Scientist: The target is a metal transporter from Flavobacteriales: MKKIIFLLLLLPFFAFGQSKGKSVKESFLVDGNCNMCKNRIETATLKLNGVKYVNWDSKSSNFSIIYNSKKVTIDEIRTRIAEVGHDNGKYKASLETYDELPNCCRYRHTGKH

The starting antibody Fv is: VH: QVQLQESGPGLVKPSETLSLTCTVSGFSVLFSSGHWVRQAPGKGLEWLGVIYMLGPTNYNTPFTSRLTISVDTSKNQFSLKLSSVTAADTAVYYCARPRLKAFDHWGQGTLVTVSS VL: EIVLTQSPDFQSVTPKEKVTITCRASQSVGSLLHWYQQKPDQSPKLLIKHASTLHSGIPSRFSGSGSGTDFTLTINSLEAEDAATYYCQQSYSDLRTFGQGTKLEIK

Predicted structure:
Amino acid sequence: MKKIIFLLLLLPFFAFGQSKGKSVKESFLVDGNCNMCKNRIETATLKLNGVKYVNWDSKSSNFSIIYNSKKVTIDEIRTRIAEVGHDNGKYKASLETYDELPNCCRYRHTGKH
Amino acid sequence: QVQLQESGPGLVKPSETLSLTCTVSGFSVLFSSGHWVRQAPGKGLEWLGVIYMLGPTNYNTPFTSRLTISVDTSKNQFSLKLSSVTAADTAVYYCARPRLKAFDHWGQGTLVTVSS
Amino acid sequence: EIVLTQSPDFQSVTPKEKVTITCRASQSVGSLLHWYQQKPDQSPKLLIKHASTLHSGIPSRFSGSGSGTDFTLTINSLEAEDAATYYCQQSYSDLRTFGQGTKLEIK
Repeated sequence: MKKIIFLLLLLPFFAFGQSKGKSVKESFLVDGNCNMCKNRIETATLKLNGVKYVNWDSKSSNFSIIYNSKKVTIDEIRTRIAEVGHDNGKYKASLETYDELPNCCRYRHTGKH
Repeated sequence: QVQLQESGPGLVKPSETLSLTCTVSGFSVLFSSGHWVRQAPGKGLEWLGVIYMLGPTNYNTPFTSRLTISVDTSKNQFSLKLSSVTAADTAVYYCARPRLKAFDHWGQGTLVTVSS
Repeated sequence: EIVLTQSPDFQSVTPKEKVTITCRASQSVGSLLHWYQQKPDQSPKLLIKHASTLHSGIPSRFSGSGSGTDFTLTINSLEAEDAATYYCQQSYSDLRTFGQGTKLEIK
């Protein structure tokens, strides 16, 4: 009885981690003004399968991400950020999407901020 | 094609909570704001509030203590709860989606009657 | 809160006449003012966006003008199907507001 249970407990556990792709860390600027922008940018990005960590800093506009490169690409990540209204380099939100932002989140009119 | 449809109970007792759901198709609530507008019988349109993409809300001033708007992205829905209702809350309730700040798509509307 | 005041509240009109409805805002809304038509027992329908831009599928007899605080909806040759209630709405503020409405009836 104990030997059978102990043998079952000694079986190697299988990590059900997704295929071990290369874990990639990247940073880039994302336009935004406030904590509402932070919540939107981070939440939208975390919904992508393969994203492990995100942080957007409202003061510096710096976006940091760690992701599984076999599950999601940087192009998909940057496109998602623009899809929820936030310009990031060459990835631009459409006017229709930008207009969905709360007034306090309107960053395009603040000039070279 | 973009469609919005309101659903929920048509009769609510005074002091209880009015609860409605807007089911959206042809577009994702993940990428759009959702608005609620009501119209009392024989009266004009009254904007109630908005849920912006991914969660922030803004409510019309008279409703700030009683109104909750929420979103369920997995069901492609957003919802309204209005607490402590009275006969004055009897109205047709519409959900709406803006494009370029104008409400270009509206639900059919659902009548909610507040009565004992 | 931005109050929108429409004029007139009600107008009985003859087909083919020109109809003018005004909307006055309590403070400037720029061009972020929109017009809707609502027929009995129907949802509102967008007519004019951003003060003067005709929405897709709306007949060219409808037009809008104005900026700041004073706005006008014009129907240049009224048709029987235009009997409805008309609302202005501002989106300059996060707190959207509607005008009280203008009801048009056909004589």

Every structure and binding outcome here comes from prediction, not measurement.

Numbering sequentially along each chain, the first candidate changes VL aspartate 94 to threonine. The aspartate touches target Asn103 and hydrogen-bonds to its backbone. What happens to binding?

Colleague: Predicted binding decreases, so the starting design remains our reference. No reliable pose emerges, but threonine may be unable to reproduce that bond.

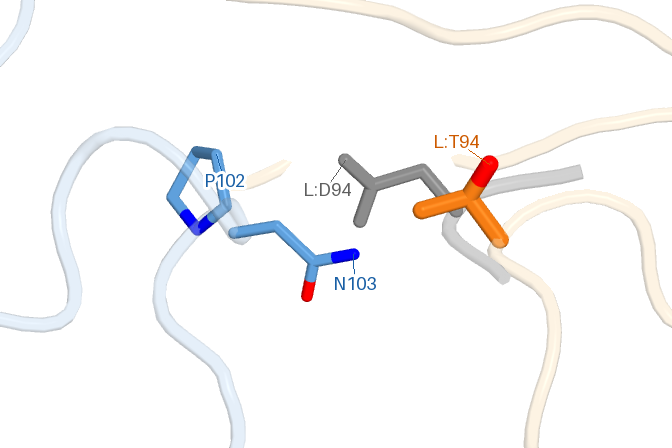
VL aspartate 94 to threonine near target Pro102 and Asn103, with the old side chain gray, the new orange and the target blue. Dashes in these pictures mark polar contacts in a single prediction; the text counts only contacts that most of the models share.

Scientist: VH Met53 contacts target Val84, Thr97, Glu100 and Leu101, and its backbone bonds to Arg40. Is methionine 53 to leucine favourable?

Colleague: Unfavourable, by prediction. The pose is uncertain, though branched leucine may fit less well than flexible methionine.

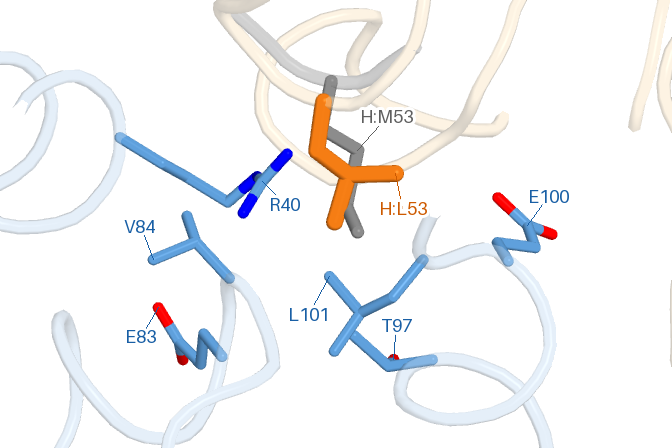
VH methionine 53 to leucine, near target Val84, Thr97 and Leu101.

Scientist: Does VH phenylalanine 31 to aspartate favour binding? The ring rests against target Arg80, Glu83 and Val84.

Colleague: It strongly disfavours predicted binding, with no dependable pose. Losing hydrophobic contact and putting an acid beside target Glu83 could both hurt.

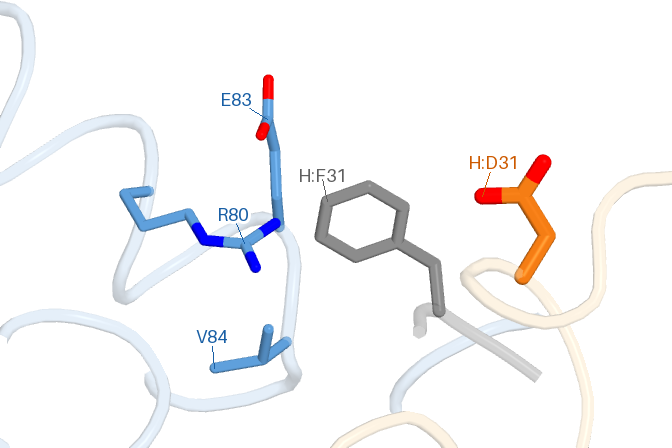
VH phenylalanine 31 to aspartate, near target Arg80, Glu83 and Val84.

Scientist: VH Lys101 touches target Asp99, hydrogen-bonds to Asn103 and lies near positively charged Arg106. Should lysine 101 to arginine change binding?

Colleague: Yes, for the better in the prediction, making this the reference. Arginine keeps the Asn103 bond and adds hydrogen bonds to the target backbone at Asp99 and Leu101. Its extra donors probably outweigh the continuing repulsion.

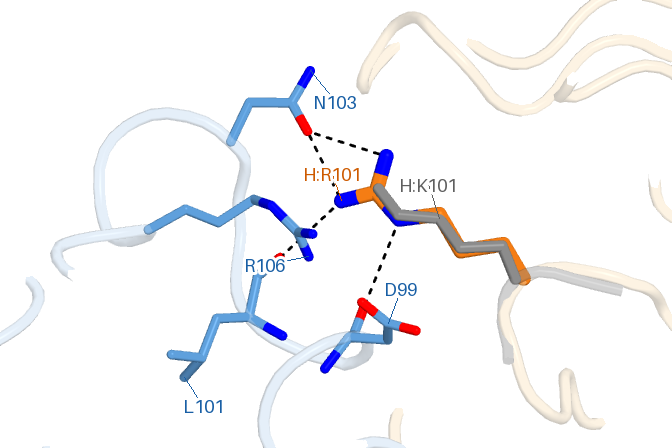
VH lysine 101 to arginine, near target Asp99, Leu101 and Asn103.

Scientist: Take VH phenylalanine 31 to leucine, arginine 99 to leucine and leucine 100 to serine. On the target, the first touches Glu83 and Val84, the second salt-bridges Glu96, and the third touches Leu95 and Glu96. What happens?

Colleague: Predicted binding falls. VH Ser100 gains a backbone bond to target Glu100, but the salt bridge goes and VH Leu31 reaches only Glu83. Those losses may contribute, though no mutation is isolated.

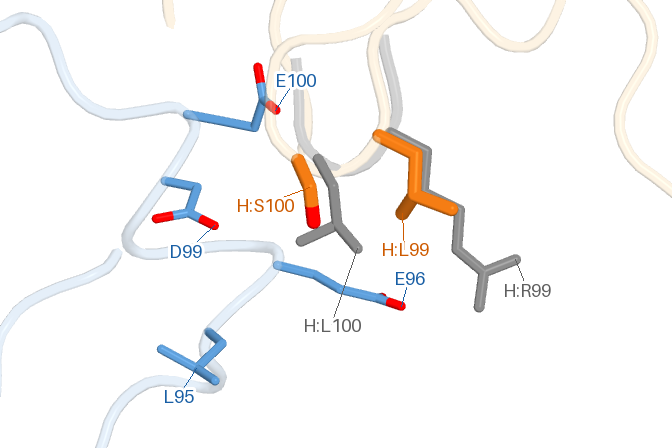
VH leucine 100 to serine and arginine 99 to leucine, near target Leu95 and Glu96.

Scientist: VL Tyr92 bonds through its backbone to target Asn103. Is tyrosine 92 to aspartate favourable or unfavourable?

Colleague: Neither; the prediction looks neutral, and the reference stands. The bond survives, presumably because it needs no particular side chain.

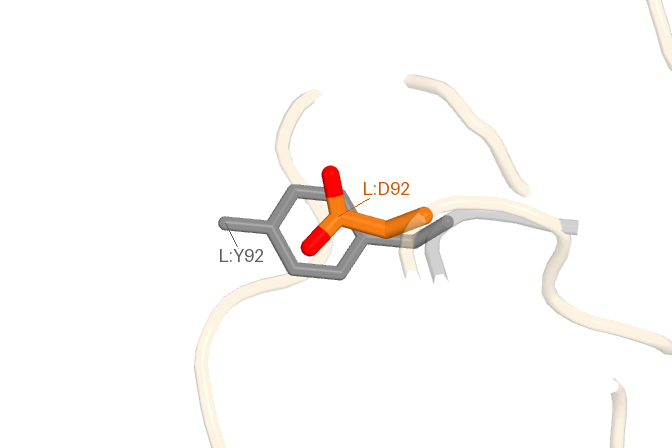
VL tyrosine 92 to aspartate, with no target residue near enough to draw.

Scientist: Do VH serine 32 to lysine, tyrosine 52 to arginine and methionine 53 to lysine favour binding? Serine grazes target Glu100, tyrosine covers Leu101 and Pro102, and methionine sits against Val84 and Leu101.

Colleague: They sharply disfavour modelled binding. No trustworthy pose results, but charged groups probably suit that hydrophobic patch poorly.

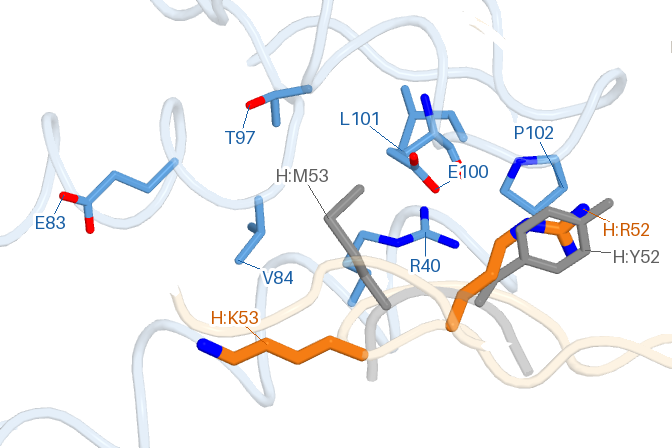
VH methionine 53 to lysine and tyrosine 52 to arginine, overlaid on the reference pose near target Val84, Leu101 and Pro102.

Scientist: Would VH serine 32 to tyrosine, serine 33 to aspartate and leucine 54 to tyrosine leave binding intact? The first skims target Glu100, the second hydrogen-bonds to it, and the third contacts Arg40, Ala44, Lys47 and Val84.

Colleague: No, predicted binding becomes much worse. The geometry is unresolved, but aspartate could repel target Glu100, and the tyrosines could crowd the interface.

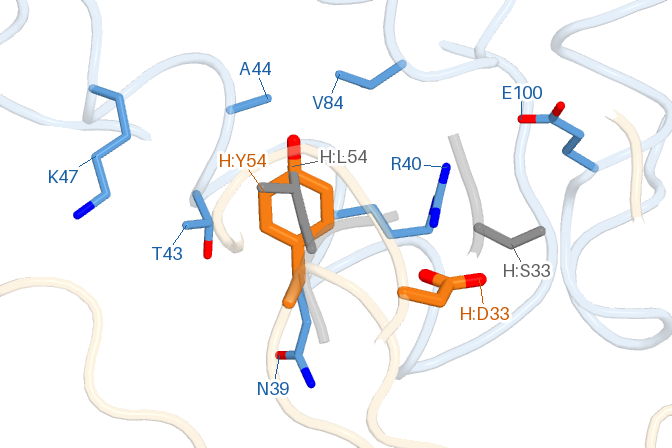
VH leucine 54 to tyrosine and serine 33 to aspartate, near target Arg40, Ala44 and Glu100.

Scientist: What happens with VH serine 28 to arginine and leucine 100 to serine? The old serine has no stable contact, while leucine touches target Leu95 and Glu96.

Colleague: Predicted binding increases, and both mutations enter the reference. VH Arg28 finds no steady partner, and VH Ser100 only brushes target Glu96 and Asp99, so the contacts don't explain the gain.

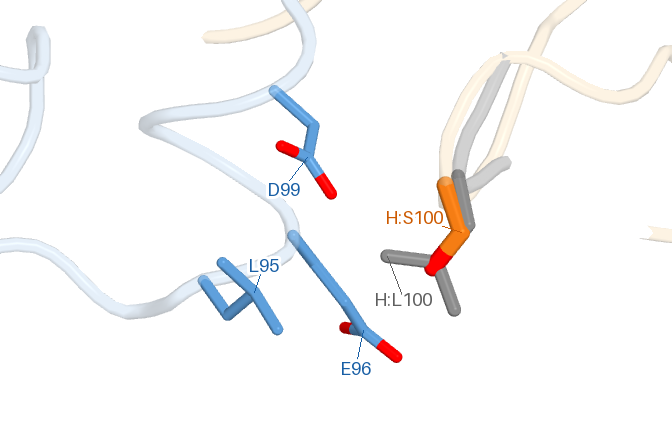
VH leucine 100 to serine, near target Leu95, Glu96 and Asp99.

Scientist: Are VH tyrosine 52 to arginine, serine 100 to histidine and arginine 101 to asparagine favourable together? Tyrosine meets target Leu101 and Pro102, serine makes little contact, and the existing arginine bonds to Asp99, Leu101 and Asn103.

Colleague: Very unfavourable, as computed, and without a credible pose. Asparagine is probably too short for arginine's network, although any of the three could contribute.

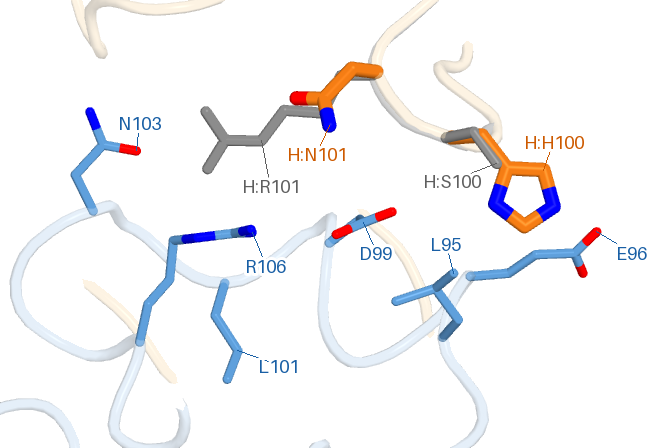
VH arginine 101 to asparagine and serine 100 to histidine, overlaid on the reference pose near target Asp99, Leu101 and Asn103.

Scientist: Consider VH phenylalanine 31 to valine, leucine 54 to alanine and proline 98 to serine. On the target, phenylalanine touches Arg80, Glu83 and Val84; leucine touches Arg40, Thr43, Ala44 and Lys47; proline touches Glu100. Does this favour binding?

Colleague: It does in the prediction, and becomes the reference. Valine keeps target Glu83, alanine keeps Arg40 and Thr43, and serine hydrogen-bonds to Glu100. VH Arg28 also gains a salt bridge to target Glu83. The new polar contacts may repay the lost packing, but the credit belongs to the set.

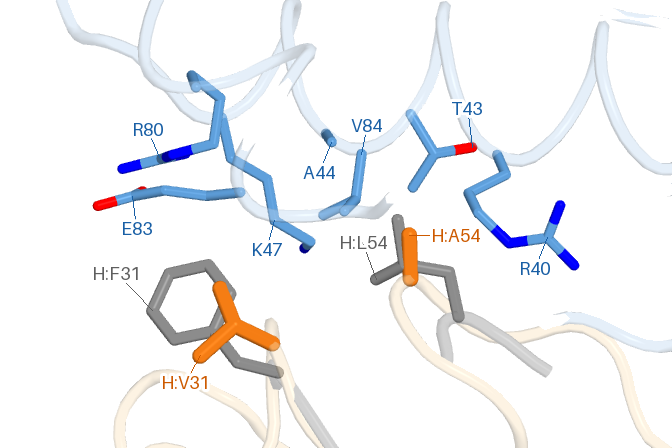
VH leucine 54 to alanine and phenylalanine 31 to valine, near target Arg40, Thr43 and Glu83.

Scientist: VH Pro56 leans on target Met36. Should I expect proline 56 to glutamine to change binding?

Colleague: Expect a change for the better; this is the new reference. Glutamine touches target Met36 and Arg40, hydrogen-bonding to the former's backbone and to the latter. Its long reach and amide likely compensate for VH Met53 losing its backbone bond to Arg40.

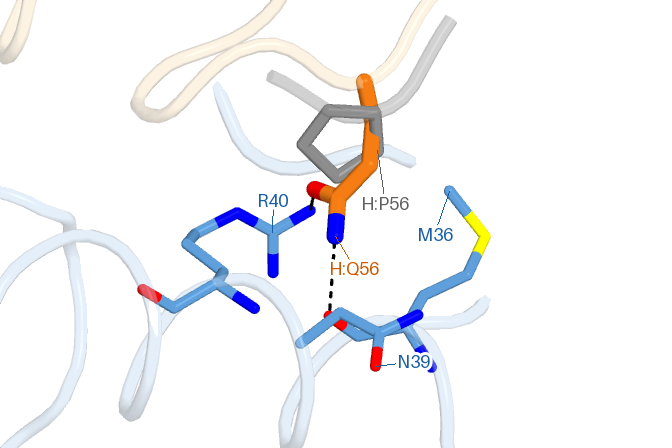
VH proline 56 to glutamine, near target Met36, Asn39 and Arg40.

Scientist: What follows from VH arginine 28 to lysine, serine 98 to tryptophan and serine 100 to glycine? Arginine pairs with target Glu83, and both serines bond to Glu100, the second through its backbone.

Colleague: Predicted binding drops steeply. Tryptophan merely lies against target Glu100, lysine and glycine lack stable contacts, and VH Arg101 loses its bonds to target residues 99 through 101. Disrupting that polar network is the likely cause.

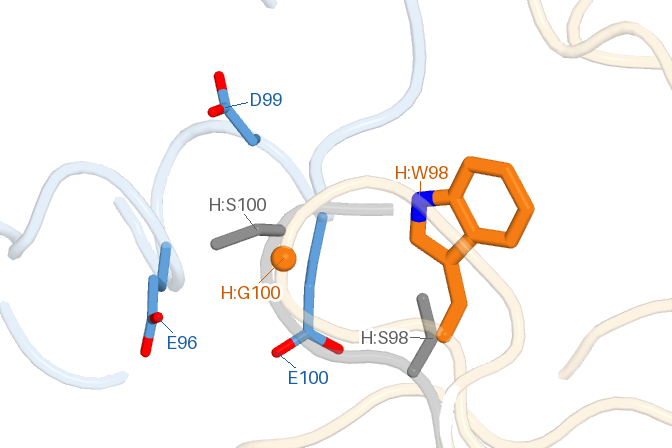
VH serine 98 to tryptophan and serine 100 to glycine, near target Glu96, Asp99 and Glu100.

Scientist: Is VH serine 98 to asparagine with arginine 101 to tryptophan favourable? Serine bonds to target Glu100, and arginine to Asp99, Glu100, Leu101 and Asn103.

Colleague: The prediction is strongly unfavourable. Asparagine hardly reaches target Asp99 and Glu100, while tryptophan rests on Asp99 and Arg106. Bulk apparently cannot replace those hydrogen bonds.

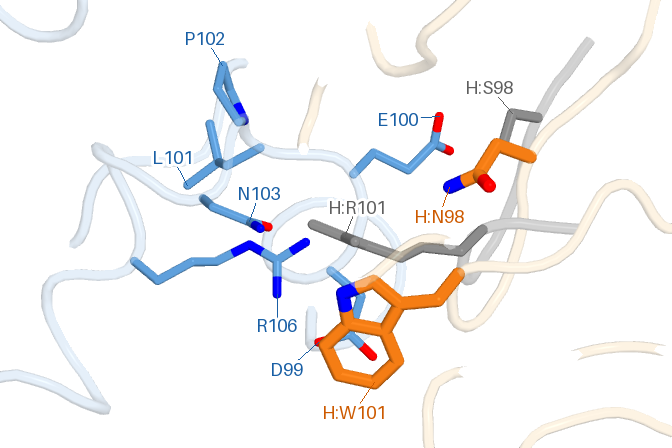
VH arginine 101 to tryptophan and serine 98 to asparagine, near target Asp99, Glu100 and Arg106.

Scientist: Does VH methionine 53 to tyrosine favour binding? Methionine contacts target Val84, Thr97, Glu100 and Leu101.

Colleague: It heavily disfavours computed binding. Tyrosine keeps target Val84 but otherwise shifts to Ala44 and Lys47, suggesting the ring cannot fit where methionine does.

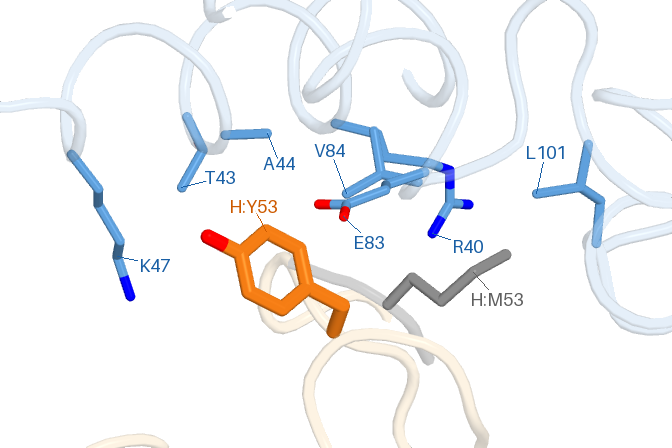
VH methionine 53 to tyrosine, near target Ala44, Lys47 and Val84.

Scientist: Which candidate is best overall?

Colleague: The one carrying VH Arg28, Val31, Ala54, Gln56, Ser98, Ser100 and Arg101, with VL unchanged. It has a confidently modelled interface and is predicted to bind far better than the start: VH: QVQLQESGPGLVKPSETLSLTCTVSGFRVLVSSGHWVRQAPGKGLEWLGVIYMAGQTNYNTPFTSRLTISVDTSKNQFSLKLSSVTAADTAVYYCARSRSRAFDHWGQGTLVTVSS VL: EIVLTQSPDFQSVTPKEKVTITCRASQSVGSLLHWYQQKPDQSPKLLIKHASTLHSGIPSRFSGSGSGTDFTLTINSLEAEDAATYYCQQSYSDLRTFGQGTKLEIK

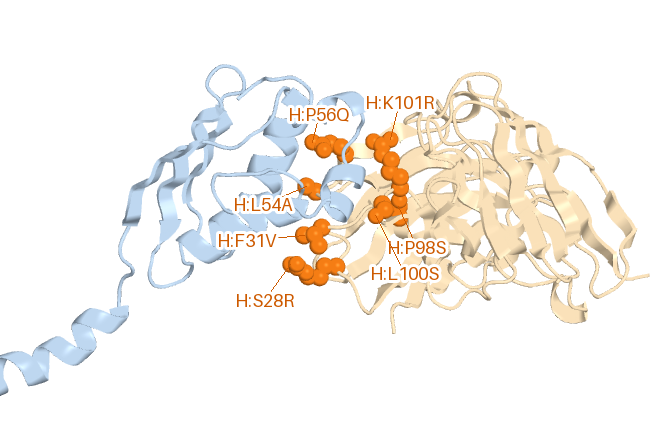
The final complex, with the target pale blue, the binder pale orange and the mutated side chains as orange spheres.

Scientist: So what does this target want?

Colleague: The predictions favour hydrogen bonds to the target stretch from Asp99 to Asn103, supplied by arginine at VH 101, serines at VH 33 and 98, and aspartate at VL 94. They favour flexible methionine at VH 53 against target Val84 and Leu101, with VH Tyr52 on Pro102, and glutamine at VH 56 reaching Met36 and Arg40. Small hydrophobic residues at VH 31 and 54, and VH Arg28 facing target Glu83, are supported only in combinations.

By the same predictions, avoid an acid at VH 31 and leucine or tyrosine at VH 53. The combined mutations also caution against charges at VH 33, 52 and 53, and bulky rings at VH 98 or 101.